Nanobody replacements against a Pseudomonas carrier domain-containing protein

The target is a carrier domain-containing protein from Pseudomonas.

Target sequence, possibly a single domain: MKEQILGIIYNAIENENHSLAQPISLEKGENTALYGVGGVLDSMSLVSIVIDVEQMIEEQLGVKMTLVNDSAMSPKRSPFQSVNTFANYILELNAQVSHGR

Starting nanobody sequence: QVQLVESGGGVVQPGRSLRLSCAASGFPFRYFPMGWYRQAPGKQRELVASITFDDGSTNYADSVKGRFTISRDNSKNTMYLQMNSLKPEDTAVYYCAKILYGRPDEPSYWGQGTQVTVSS

Predicted structure:
């Protein structure tokens, strides 16, 4: 599960990189900084990546998730600070969907 | 830094084989589709073969089907192109490429290339 989610996140980032003012290097893998402290994304660029991730999750996993909301977009509390925190957020939401449908 | 380093090129006679290797670093290799492109003198760079990251599905240019085989070894961060029954028309610089997901004709990064010359 986490490996497939990591692949989705990495490819969504790469697909958006050509549109970013500062492309994101994936050399650090899961530790790649995205949004908030240490991250290079503004909120609009982050939303573009997250929407691509939502689409790929539905395509590859058959699950509809809404990852963008006011709480998640707070720079101090955002689950999108790094690839790792983003992947863990998706895993947690998927576990909730599986149990509490 | 993304690095793609091709090797295995050379000069061979028609009908012989070569195996190209592409060593990748600076990105999570196993999660990206990869491909081989080639450029003959005076021609545009063309896709030769591609391989997905998820199920290992492959795609080939018509001119190389049945002769060339793309493969990858994710444990070594390496992609290969086995080139059998080489023809003079296969003479080109061969490039390893990192491909955008869902955009098979749009590489995001190229290697420096390795020369393959098929001549007597």
């Amino acid at each position: 599960m986490k490996e497939q989610i990591l692949g989705i996140i990495y490819n969504a980032i790469e697909n958006e990189n050509h549109s970013l003012a500062q492309p994101i290097s994936l050399e650090k893998g899961e530790n790649t900084a995205l949004y908030g402290v240490g991250g290079v994304l503004d909120s609009m660029s982050l939303v573009s990546i997250v929407i691509d991730v939502e689409q790929m999750i539905e395509e590859q996993l058959g699950v509809k998730m809404t990852l963008v909301n006011d709480s998640a977009m707070s720079p101090k509390r955002s689950p999108f600070q790094s690839v790792n925190t983003f992947a863990n957020y998706i895993l947690e939401l998927n576990a909730q969907v599986s149990h509490g449908r | 830094q993304v690095q793609l380093v091709e090797s295995g090129g050379g000069v061979v006679q028609p009908g012989r084989s070569l195996r190209l290797s592409c060593a990748a670093s600076g990105f999570p290799f196993r999660y990206f589709p990869m491909g081989w492109y080639r450029q003959a003198p005076g021609k545009q760079r063309e896709l030769v073969a591609s391989i997905t990251f998820d199920d290992g599905s492959t795609n080939y240019a018509d001119s190389v089907k049945g002769r060339f085989t793309i493969s990858r070894d994710n444990s070594k961060n390496t992609m290969y192109l086995q080139m059998n029954s080489l023809k003079p028309e296969d003479t080109a610089v061969y490039y390893c490429a990192k491909i955008l997901y869902g955009r098979p004709d749009e590489p995001s990064y190229w290697g420096q290339g390795t020369q393959v010359t098929v001549s007597s």

All structures and binding effects here are computed predictions, with none measured in a laboratory.

The binder's Y31, in CDR1, packs against target E3, L6, G7 and Y10, hydrogen-bonds to E3 and makes a backbone hydrogen bond to N11. With Y31T, would the binder hold on more firmly? No, far less firmly, the prediction says. No reliable pose emerges, but threonine is probably too short to cover this stretch of helix.

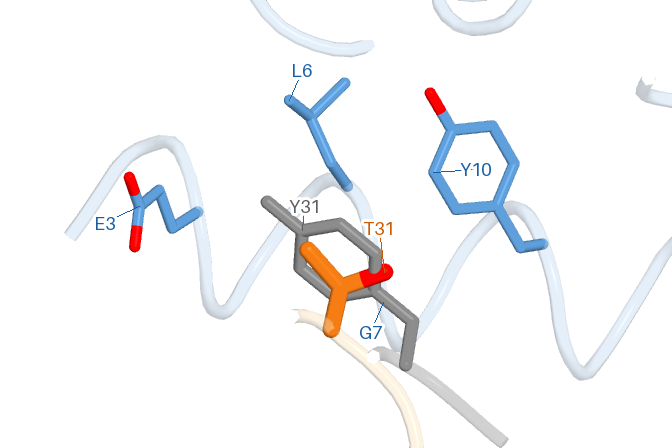
Y31T beside target E3, L6, G7 and Y10, with the old side chain gray, the new one orange and target residues blue. The close-ups each come from a single predicted structure, whose polar contacts are dashed; the discussion ignores those that don't recur across predictions.

In CDR3, Y101 rests against target N11 and M56, with a hydrogen bond to Q60 and a backbone one to N15. How does Y101H affect the predicted favourability of binding? It goes down. The new contacts are uncertain, though histidine's smaller, more polar ring may struggle both to cover M56 and to reach Q60.

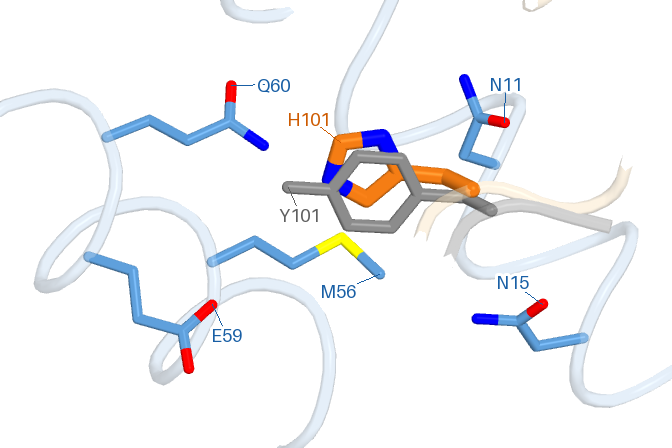
Y101H near target N11, N15, M56, E59 and Q60.

Return to the binder's Y31, lying along the target helix from E3 to Y10. Is Y31N likely to hurt the interaction? Yes, it is predicted to hurt badly. The variant cannot be placed with confidence. Asparagine can form hydrogen bonds, but presumably cannot replace the ring's broad packing surface.

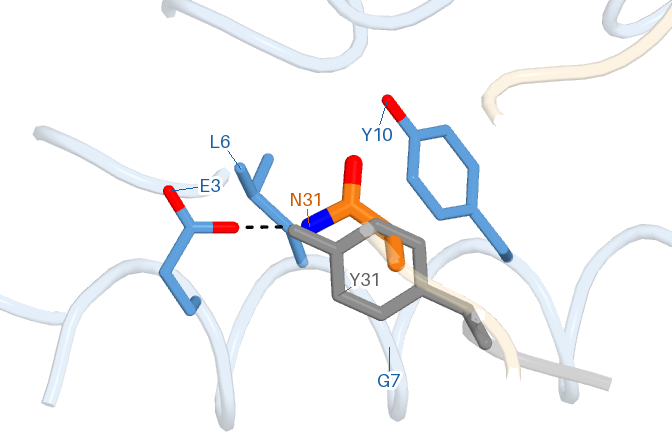
Y31N beside target E3, L6, G7 and Y10.

R103, in CDR3, only grazes target N15 and H18. Is R103S expected to enhance affinity or reduce it? It is expected to reduce it sharply. There is no dependable pose, and arginine's slight contacts do not explain so large a loss.

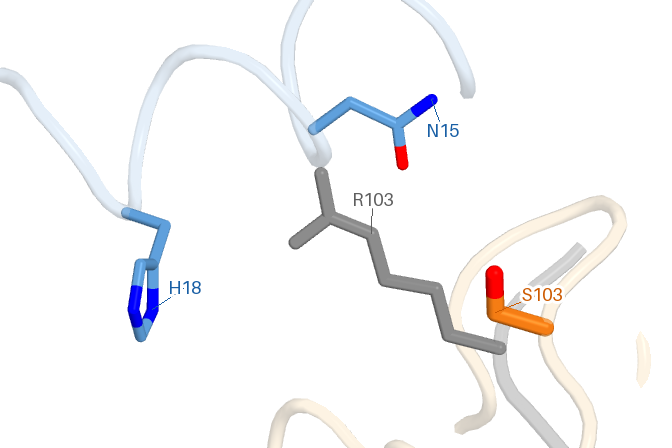
R103S near target N15 and H18.

Y31G removes the binder side chain that meets target E3, L6, G7 and Y10. Is predicted binding diminished in this variant? Yes, greatly. Its position on the target is unresolved, but glycine likely gives up the ring's packing and may also loosen CDR1.

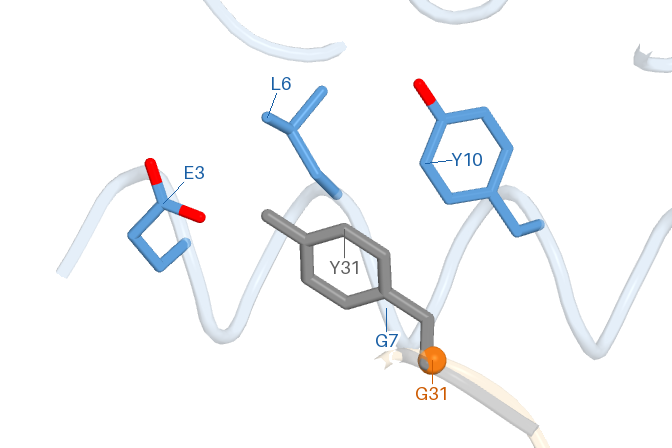
Y31G laid onto the earlier design's pose, with target E3, L6, G7 and Y10.

Next door in CDR1, R30 forms a salt bridge with target E3. Is R30G an improvement over the current lead, still the starting design? No, it is a long step backward in predicted binding. No trustworthy pose shows why. Glycine may make the loop too flexible, so the lost charge need not be the cause.

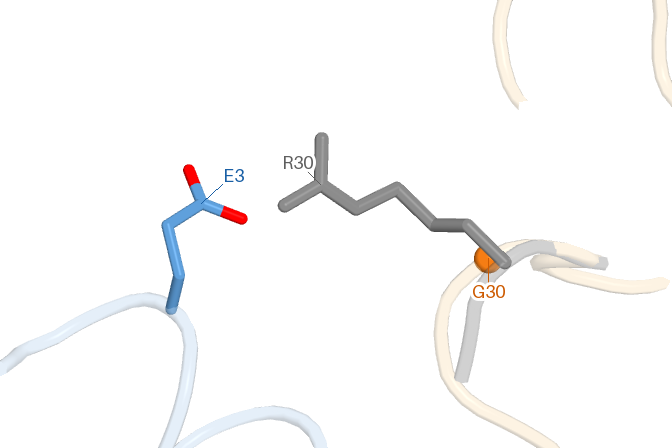
R30G beside target E3.

P28, also in CDR1, sits against target Y10 and L26. Would P28Y give a firmer hold? No, the modelled hold is far weaker, and the complex is uncertain. A large ring may fit poorly where compact proline sits, and the loop loses proline's backbone restraint.

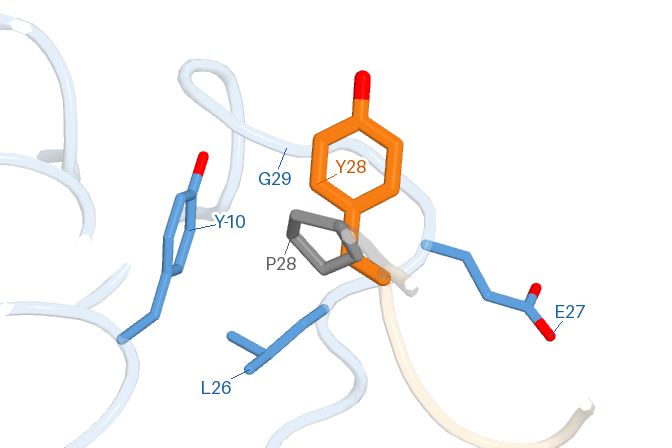
P28Y with target Y10, L26, E27 and G29.

In CDR2, F53 just brushes target N11. What does F53Y do to the computed favourability of binding? It goes up, and this variant becomes the current lead. Y53 packs against target G7. Glycine leaves room on a helix surface, and the added hydroxyl may help the ring settle there among polar neighbours.

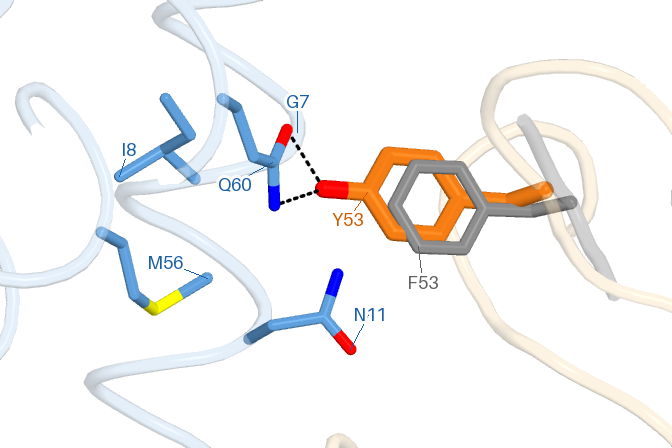
F53Y with target G7, I8, N11, M56 and Q60.

The binder's F32, in CDR1, nestles among target Y10, N11, E14 and L26. Is the same kind of replacement here, F32Y, likely to hurt? Yes, the predicted damage is large. No clear pose results, but this closely surrounded site may have no room for a hydroxyl.

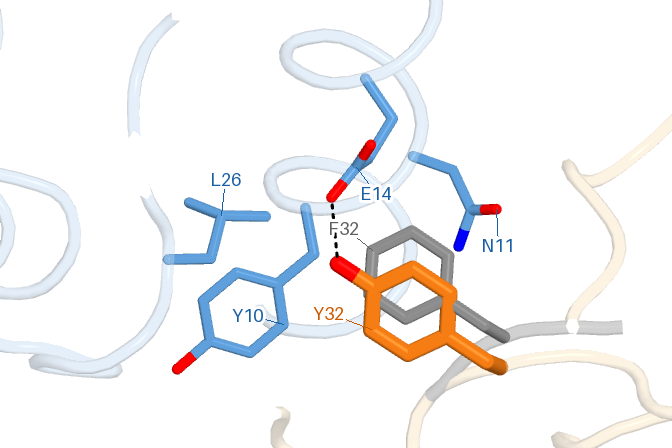
F32Y among target Y10, N11, E14 and L26.

With Y53 in place, the binder's Y31 still contacts target E3, L6, G7, Y10 and N11. Is Y31N now expected to enhance or reduce affinity? To reduce it greatly, again without a credible pose. The gain in CDR2 apparently cannot make up for this ring.

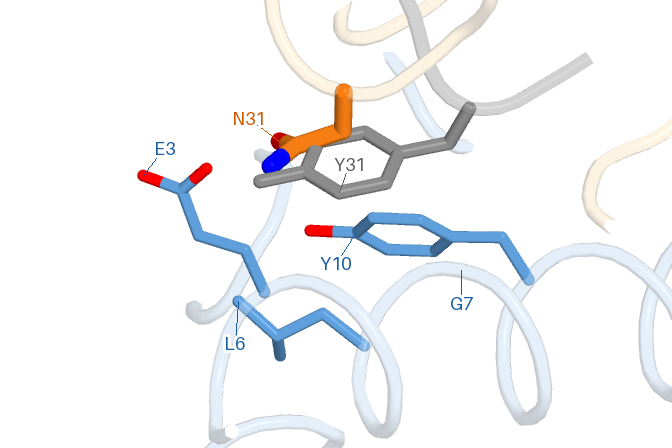
Y31N with target E3, L6, G7 and Y10.

D54, in CDR2, makes only glancing contact with target Q60. Is binding diminished in the D54T variant? No, it is predicted to be enhanced, and T54 joins Y53 in the current lead. Threonine also only skims Q60, so the contacts do not explain the gain. Removing a negative charge in the neighbourhood of target E59 might help.

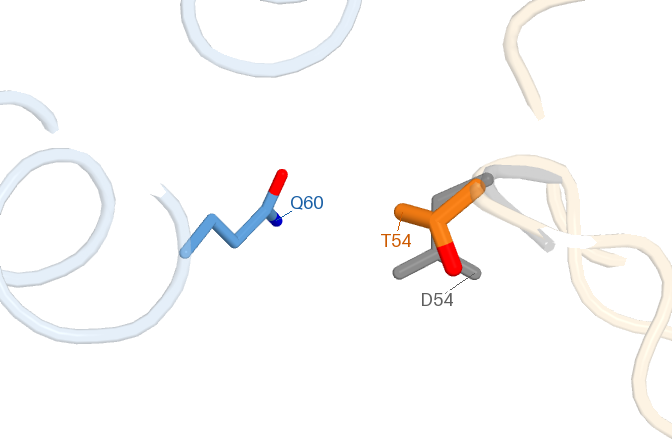
D54T beside target Q60.

The binder's Y101 now hydrogen-bonds to target E59 as well as Q60, while keeping its contacts with N11, N15 and M56. Does Y101S improve on the current lead? No, predicted binding falls far behind. S101 retains only the packing against N11. Elsewhere, binder L100 loses its packing against target N15, and binder S108 its hydrogen bond to target E14. Tyrosine's reach therefore seems to help seat the wider CDR3 loop.

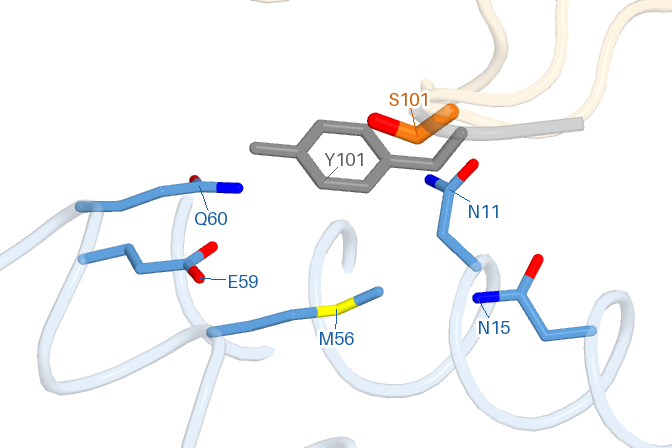
Y101S near target N11, N15, M56, E59 and Q60.

The binder's P28 still lies against target Y10 and L26. Would the nanobody grip more firmly with P28F? No, less firmly, by prediction. F28 packs against target Y10 and G29, but binder Q1 loses its backbone hydrogen bond to target E27, binder F32 its packing against target L26, and binder S108 its hydrogen bond to target E14. Accommodating the ring probably shifts the binder.

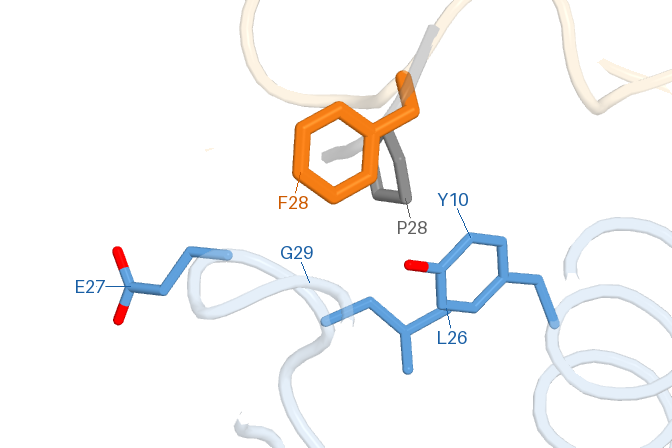
P28F with target Y10, L26, E27 and G29.

In the current lead, F32 remains surrounded by target Y10, N11, E14 and L26. How does F32Y affect the predicted favourability of binding now that T54 is present? It drops steeply. The pose is again uncertain, and the repeated loss suggests that the site itself disfavours the hydroxyl.

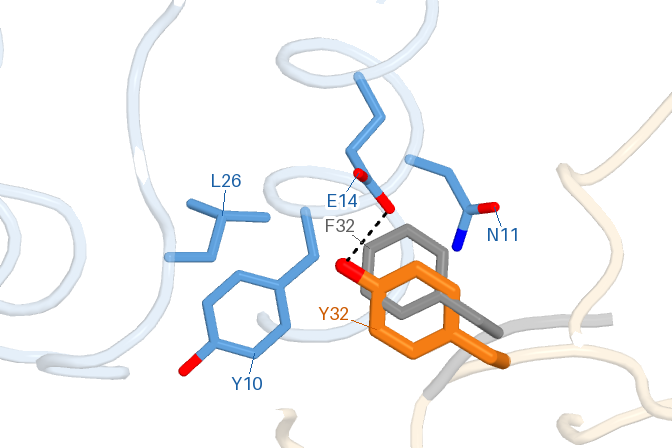
F32Y beside target Y10, N11, E14 and L26.

P33, in CDR1, scarcely reaches target N11. Is P33N likely to hurt the interaction? No, it is predicted to help, and the replacement is carried forward. N33 has no persistent target contact to account for this. Releasing proline's constraint may let neighbouring Y31 and F32 sit more comfortably.

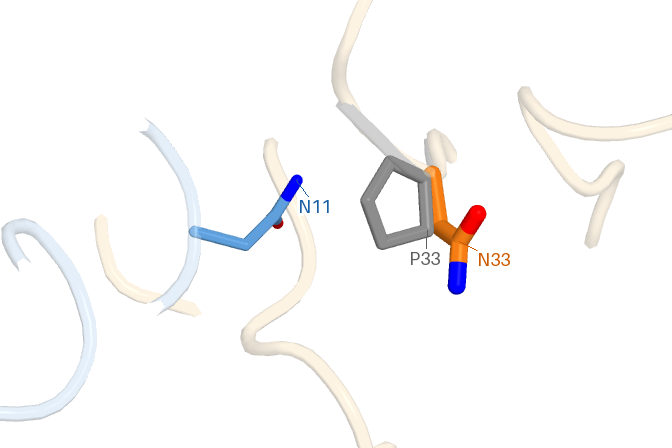
P33N near target N11.

In this lead, the binder's R30 only brushes target E3. Is R30N expected to enhance affinity or reduce it? Neither: the prediction is about the same, and the current lead keeps R30. N30 makes no lasting target contact, which suggests that arginine's charge is dispensable in this design.

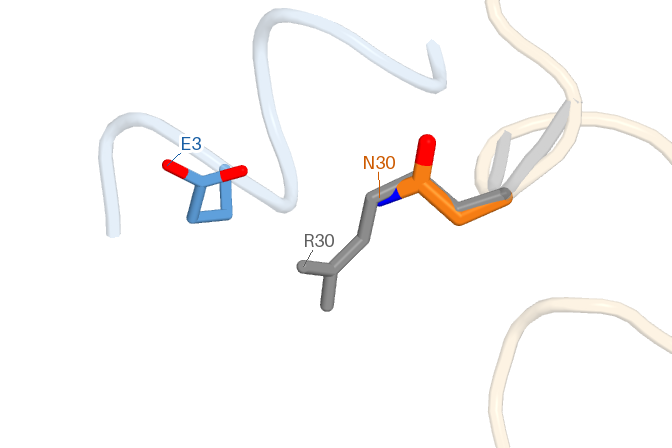
R30N beside target E3.

The best design overall combines P33N, F53Y and D54T. It is predicted to bind far better than the start, with a confidently modelled interface.

Its sequence: QVQLVESGGGVVQPGRSLRLSCAASGFPFRYFNMGWYRQAPGKQRELVASITYTDGSTNYADSVKGRFTISRDNSKNTMYLQMNSLKPEDTAVYYCAKILYGRPDEPSYWGQGTQVTVSS

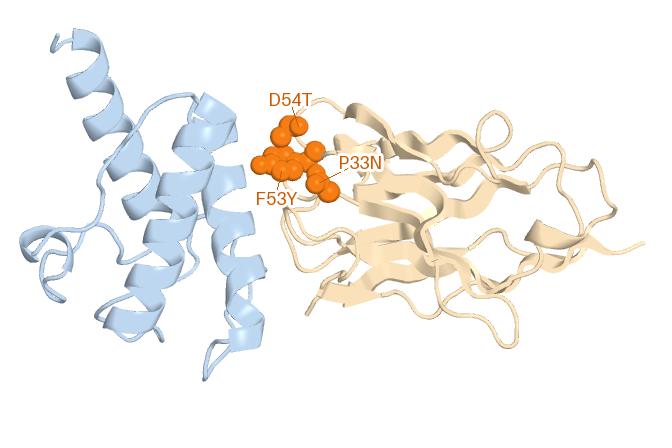
The whole final complex, with the target pale blue, the binder pale orange and the side chains from P33N, F53Y and D54T as orange spheres.

So what does this target want from a binder? The predictions favour three aromatic side chains against its helices: tyrosine at binder position 31 along target E3 to Y10, phenylalanine at 32 among target Y10, N11, E14 and L26, and tyrosine at 101 reaching target M56, E59 and Q60. Binder K98 forms a salt bridge with target E14, which binder L100 and S108 also contact, and binder Q1 makes a backbone hydrogen bond to target E27, though no trial tests these four positions.

Around that core, the predictions favour a binder with proline at 28, asparagine at 33, tyrosine at 53, threonine at 54 and arginine at 103, while 30 accepts asparagine as well as arginine. They disfavour smaller side chains at 31 or 101, a hydroxyl on the ring at 32, aromatic bulk at 28, glycine at 30 and serine at 103, however slight that last position's contacts look.